Shaping a minibinder against a DUF1795 domain-containing protein

The starting design was an 80-residue minibinder that laid its second helix across the strands of a DUF1795 domain-containing protein from Alphaproteobacteria. Every structure and outcome here came from a computer prediction, and none from an experiment.

The target: MVKLAADPPQGWHDKTMIVYSAPHEPGRAMAPNMVISRDALLEGESFREYCNRQIETFRSNLPQFNRESEGYGRSHERDAFQIQFTWRSAAGLLRQRVFFIATGTQVVVNYAVTAAADDFAAYEPAFERGLASLRIDAPPAAAAGMH

The starting design: MSRAERIIAEQMERLGIESVRFEKDGRNYEFYLDDDGEFHAIADVEDAPLHAIPRDPDNKDANILLMMLMSIIHGVDLDD

Predicted structure:
Amino acid sequence: MVKLAADPPQGWHDKTMIVYSAPHEPGRAMAPNMVISRDALLEGESFREYCNRQIETFRSNLPQFNRESEGYGRSHERDAFQIQFTWRSAAGLLRQRVFFIATGTQVVVNYAVTAAADDFAAYEPAFERGLASLRIDAPPAAAAGMH
Amino acid sequence: MSRAERIIAEQMERLGIESVRFEKDGRNYEFYLDDDGEFHAIADVEDAPLHAIPRDPDNKDANILLMMLMSIIHGVDLDD
Repeated sequence: MVKLAADPPQGWHDKTMIVYSAPHEPGRAMAPNMVISRDALLEGESFREYCNRQIETFRSNLPQFNRESEGYGRSHERDAFQIQFTWRSAAGLLRQRVFFIATGTQVVVNYAVTAAADDFAAYEPAFERGLASLRIDAPPAAAAGMH
Repeated sequence: MSRAERIIAEQMERLGIESVRFEKDGRNYEFYLDDDGEFHAIADVEDAPLHAIPRDPDNKDANILLMMLMSIIHGVDLDD
């Protein structure tokens, strides 16, 4: 795998999204995959309000949305929220686990992993290693909380 | 329309995404729904940044909707 990094000019916007997927295999409806992106709090929105808004977005847009677990905690020395759920896609029943990780700024890091529901358990170790390998180059939430 | 394209089109309609540009396996794609709701898939488009255009330009959920769509796009086999 060729890894790329660059330093943009000061004040330029980062529009990148990171996607990794397992190879497609015959007879598998969904290649397990990992999507990492940035989102933003709305003006005056708390991290908990952001997480609640995202849950409502999942519930209102995903057929047969079925919440399996959720909870607030810590990830990467930051406040984080995790939710795991299933839903019925045209590709079959999917299981997703989504992490929202606060950065102490208006930016929220999103880490989402997906597999067919019956494949998900086999890929949990890979998904956990992917999350652990994520680097967030921003001050920890406790240090950034001085604002 | 392939099976993968039908899956993606259904998700775009459900999420309210009018068009999306993305890279997969070294190729650049543009998928969009026209005014009649018909799906169009174009491969090897000009090199343009990843993004999605929602039907509602004031949609505050654009980034999470793109993330949700990318999970589907990269999960299905575009060559089947």

On that helix, binder Ile64, Met67 and Met68 met a largely hydrophobic target surface that included Val35, Phe58, Leu62 and Phe100. The binder's first helix lay by target Asn61, Trp87 and Ala90. Each new design was made from the best one so far, the working design, and compared with it.

We begin with L15M+K60F+D61E. Binder Leu15 had touched target Asn61, Lys60 had rested on target Leu42, and Asp61 had formed a salt bridge with target Arg53. The design ranked worse and was dropped. Met15 only grazed target Trp87, and neither loop replacement held a contact. Glutamate kept the charge but lost the bridge, so side-chain length may have mattered.

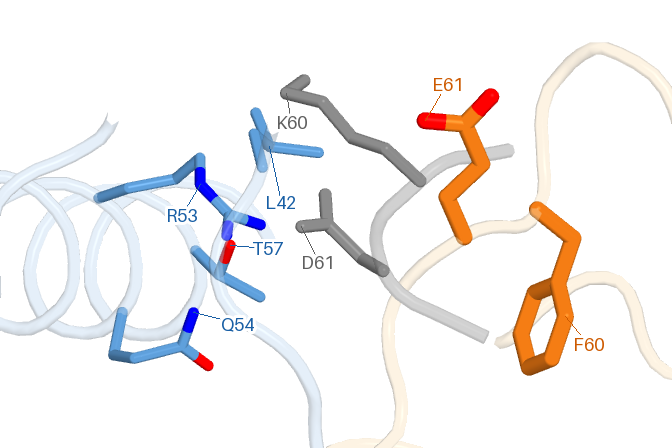
D61E and K60F near target Leu42 and Arg53, with old side chains gray, new ones orange and target residues blue. These views use one predicted model apiece and draw its polar contacts as dashes; the discussion ignores those that don't recur across predictions.

Next came L15F+I64L+M68L. Besides Leu15 on target Asn61, this changed Ile64, which lay against target Gln54, Phe58 and Phe100, and Met68, on target Phe58 and Leu62. The modelled interaction got stronger, and this became the working design. Phe15 added target Leu62, Leu64 added target Thr57, and Leu68 kept methionine's partners. The hydrophobic surfaces probably fitted more closely, though no single mutation could be credited.

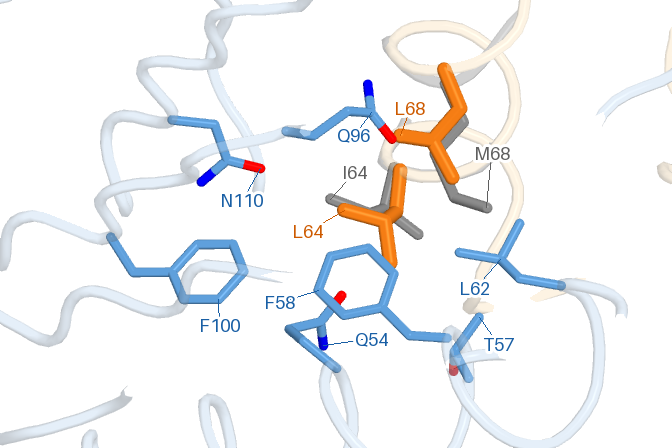
I64L and M68L among target Thr57, Phe58, Leu62 and Phe100.

In D61N+L68M+V76L, the outgoing Asp61 had engaged target Arg53 and Thr57, Leu68 had touched target Phe58 and Leu62, and Val76 had hydrogen-bonded through its backbone to target His24. The ranking hardly moved, so the working design stayed. The new asparagine hydrogen-bonded to both of aspartate's partners, and Leu76 kept the backbone bond. Met68 also reached target Phe85, Trp87 and Gln96, but wider contact brought no evident gain.

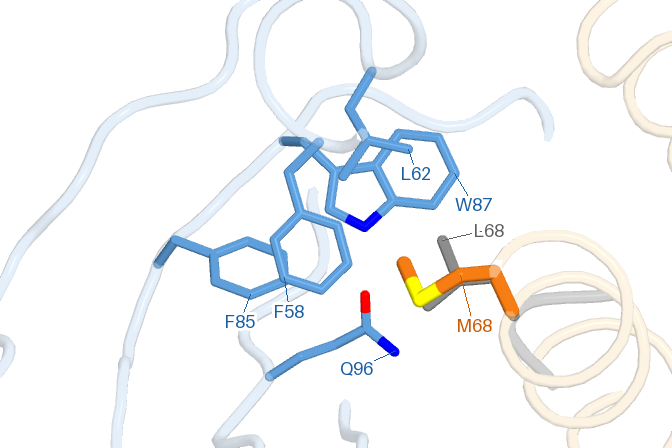
L68M beside target Phe58, Leu62, Phe85, Trp87 and Gln96.

A62P changed an alanine in the binder's second helix that had no steady target contact. This mutation was expected to hurt and was set aside. Proline made no contact either, but binder Lys60 lost target Leu42. Its rigid ring may have shifted the neighboring loop.

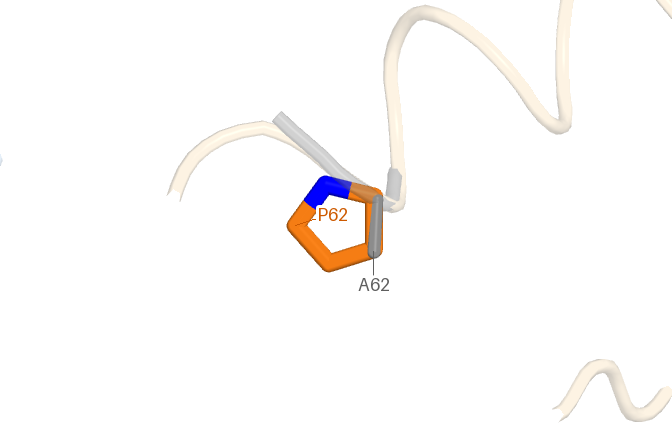
A62P, with no target residue close enough to be drawn.

D61N then appeared alone, replacing the aspartate that paired with target Arg53 and hydrogen-bonded to Thr57. The modelled interaction held level, and the mutation was not adopted. Asparagine hydrogen-bonded to both, suggesting that a short polar side chain was enough without the charge.

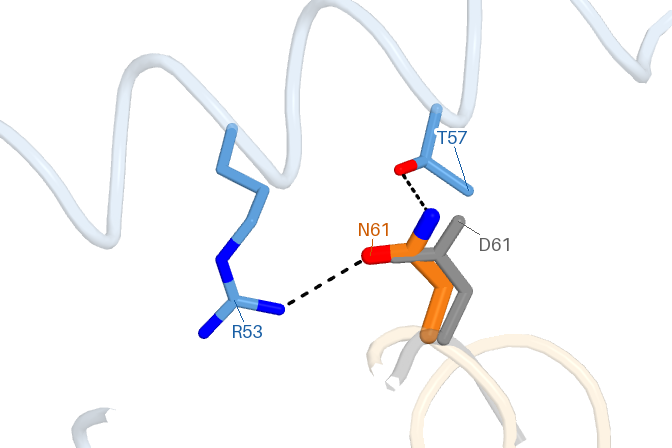
D61N next to target Arg53 and Thr57.

L68R replaced the binder leucine lying against target Phe58 and Leu62. The modelled interaction became far weaker, and leucine stayed. Arginine still touched both and hydrogen-bonded to target Gln96, while binder Leu64 lost target Phe100. One hydrogen bond probably could not pay for burying a charge where leucine and methionine had both fitted.

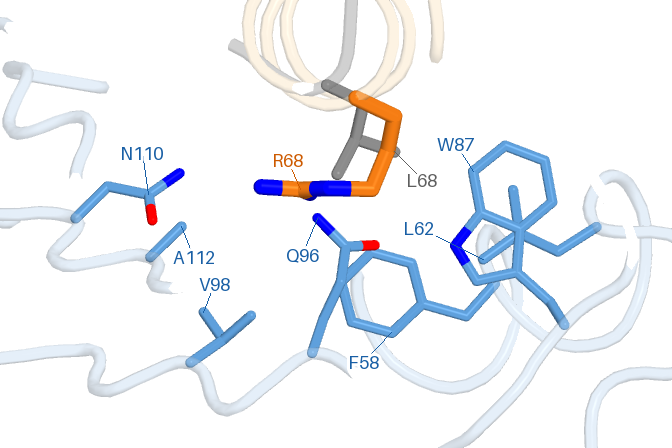
L68R amid target Phe58, Leu62, Trp87 and Gln96.

Q11A shortened a glutamine on the binder's first helix that had leaned on target Trp87. It ranked better and was carried forward. Alanine had no steady contact, so the gain was not a direct one. Binder Phe15 touched Trp87 in the new working design, and the smaller neighbor may have given it room.

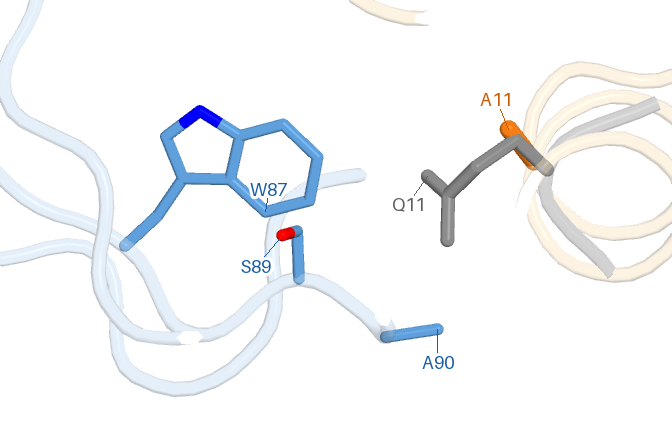
Q11A near target Trp87, Ser89 and Ala90.

Then came R14K+F15M+D77G. Binder Arg14 had touched target Pro63, Phe15 had spanned target Asn61, Leu62 and Trp87, and Asp77 had rested on target His24. The set was expected to hurt badly and was discarded. Lys14 kept Pro63 and Gly77 made a backbone hydrogen bond to His24, but Met15 retained only Trp87. Losing the broad ring was a plausible cause, though it was not tested alone.

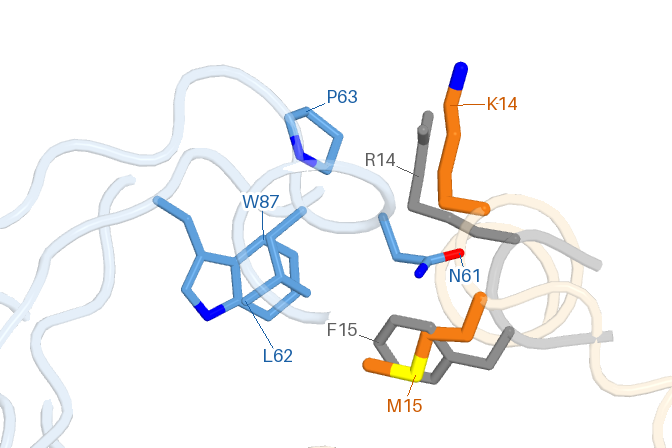
F15M and R14K by target Asn61, Leu62, Pro63 and Trp87.

L50A+K60E+D61N altered the binder's loops, where Leu50 had touched target Met17, Lys60 had met target Leu42 and Arg53, and Asp61 had engaged target Arg53 and Thr57. The predicted result was a tie, and nothing was kept. Ala50 lost its contact, while Glu60 and the asparagine held their predecessors' partners. These edge positions seemed tolerant, although a gain could have masked a loss.

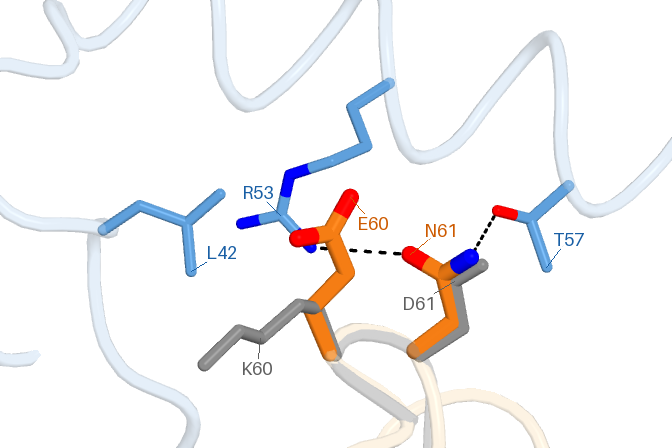
D61N and K60E alongside target Leu42, Arg53 and Thr57.

With F15I+K60L+L66H, the binder exchanged Phe15 on target Asn61, Leu62 and Trp87, Lys60 by target Leu42 and Arg53, and Leu66 on target Met17. It ranked far worse and went no further. Leu60 and His66 kept the old contacts, whereas Ile15 merely brushed Asn61. That again pointed toward the missing ring, though a polar histidine against methionine might also have cost something.

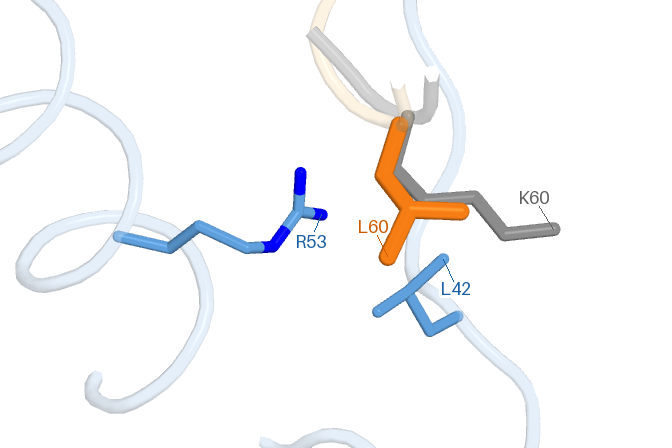
K60L beside target Leu42 and Arg53.

L68R+M70F+G75R fell within the second helix. Binder Leu68 had touched target Phe58 and Leu62, Met70 had covered target Met17 and Val35, and Gly75 had shared a backbone hydrogen bond with target Ala31. The ranking fell steeply, and the design was rejected. The model could not place it with confidence, so no new contacts could be read. L68R had been very costly alone, leaving the other mutations' effects unknown.

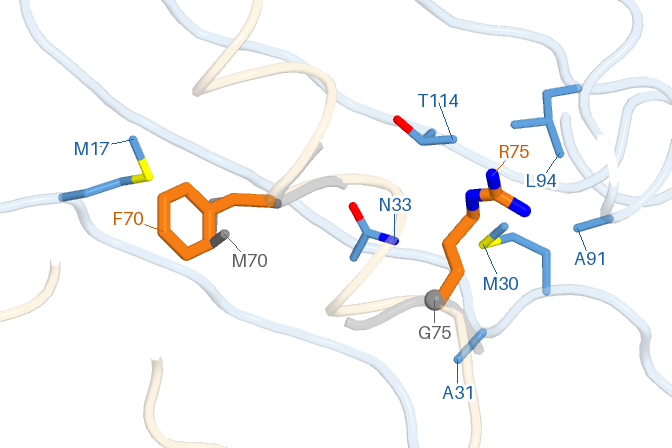
G75R and M70F laid onto the earlier design's pose, near target Met17, Met30, Ala31 and Asn33.

In R14E+S71R+D77E, binder Arg14 had touched target Pro63 and Asp77 target His24, while Ser71 had hydrogen-bonded to target Thr114 and, through its backbone, Asn33. The modelled interaction weakened sharply, so the working design stood. Both glutamates kept the old contacts. Arg71 lost the Thr114 bond and pressed on target Val35 and Ala112, and binder Leu64 and Leu66 each lost a hydrophobic partner. A long, charged side chain may have unseated the helix.

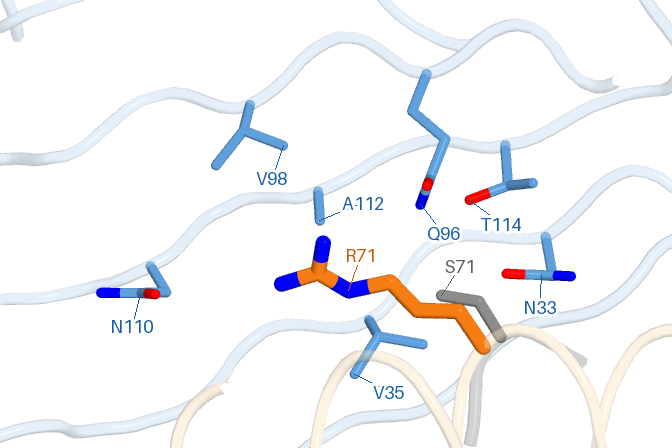
S71R among target Asn33, Val35, Ala112 and Thr114.

K60Y+L64W+G75L replaced binder Lys60 by target Leu42 and Arg53, Leu64 against target Gln54, Thr57, Phe58 and Phe100, and Gly75 at target Ala31. This design ranked much worse and was left behind. Tyr60 held no contact, and Trp64 lost Gln54 and Phe100. Leu75 kept the backbone bond and added target Met30, Leu94 and Thr114, but binder Leu68 came off target Phe58. The combined bulk probably kept the helix from settling.

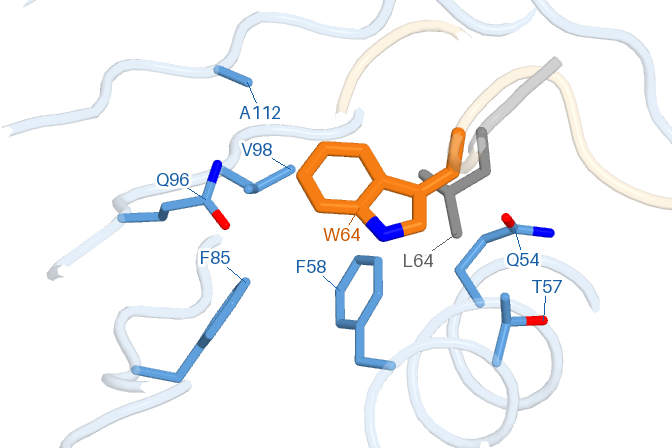
L64W near target Gln54, Thr57, Phe58 and Phe85.

R14Q+D61N+V76L changed binder Arg14 on target Pro63, Asp61 at target Arg53 and Thr57, and Val76, which by then only skimmed target Met30 and Ala91. It was expected neither to help nor to hurt, and was not retained. Gln14 and the asparagine kept their partners, and Leu76 made a backbone hydrogen bond to target His24. Binder position 14 apparently did not need a charge.

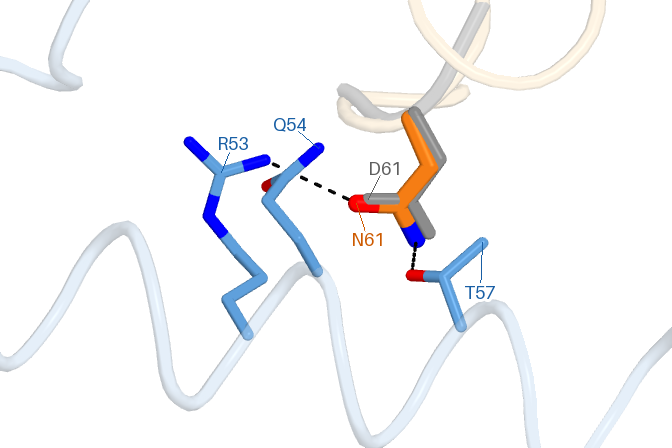
D61N by target Arg53, Gln54 and Thr57.

A41P+P49G+D61N combined the replacement of Asp61, still at target Arg53 and Thr57, with changes to binder Ala41 in a strand and Pro49 in a loop, neither in steady contact with the target. The modelled interaction grew stronger, and all three mutations entered the working design. Asparagine made its familiar hydrogen bonds, and Pro41 and Gly49 remained off the interface, so contacts did not explain the gain. Since D61N alone had been neutral, a change in the binder's backbone preferences may have contributed.

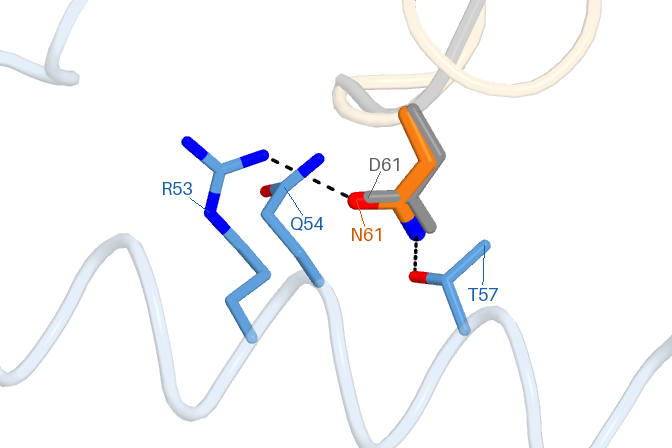
D61N with target Arg53, Gln54 and Thr57 around it.

E10K reversed the charge of a binder glutamate that touched target Ala90. The ranking was essentially unchanged, and glutamate remained. Lysine touched the same alanine, which presumably had little preference for either charge.

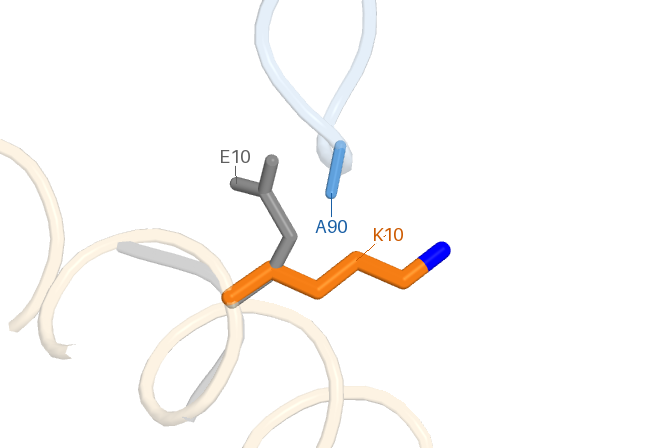
E10K next to target Ala90.

The best design overall carried Q11A+L15F+A41P+P49G+D61N+I64L+M68L. It ranked far better than the start, with a confidently predicted interface.

Its sequence: MSRAERIIAEAMERFGIESVRFEKDGRNYEFYLDDDGEFHPIADVEDAGLHAIPRDPDNKNANLLLMLLMSIIHGVDLDD

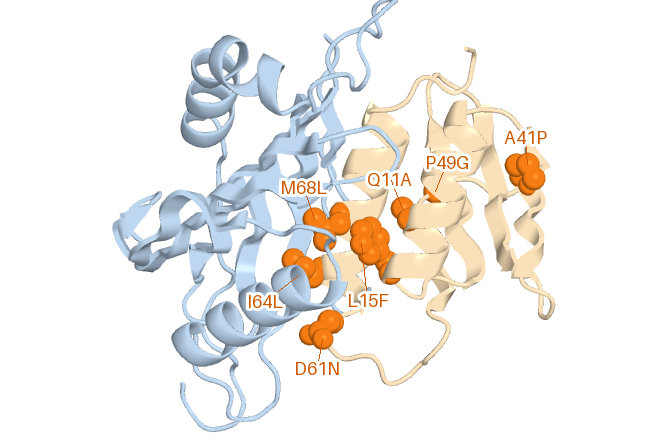
The whole final complex, with the target pale blue, the binder pale orange and side chains that differ from the start as orange spheres.

For this target, the predictions favored a binder helix with medium-sized hydrophobic side chains: Leu64 against target Phe58 and Phe100, Leu68 against target Phe58 and Leu62, and Met67 and Met70 around target Val35. Small residues completed the helix, with Ser71 hydrogen-bonded to target Thr114 and Gly75 to target Ala31. On the first helix, they favored an aromatic ring at position 15, over target Leu62 and Trp87, beside a small residue at 11. Binder position 61 suited aspartate or asparagine facing target Arg53 and Thr57, while positions 10, 14 and 76 were forgiving.

The predictions argued most directly against arginine at binder position 68 and proline at 62. With less certainty, because these came in combinations, they also argued against losing the ring at 15, aromatic residues at 60, tryptophan at 64, and large side chains at 71 or 75.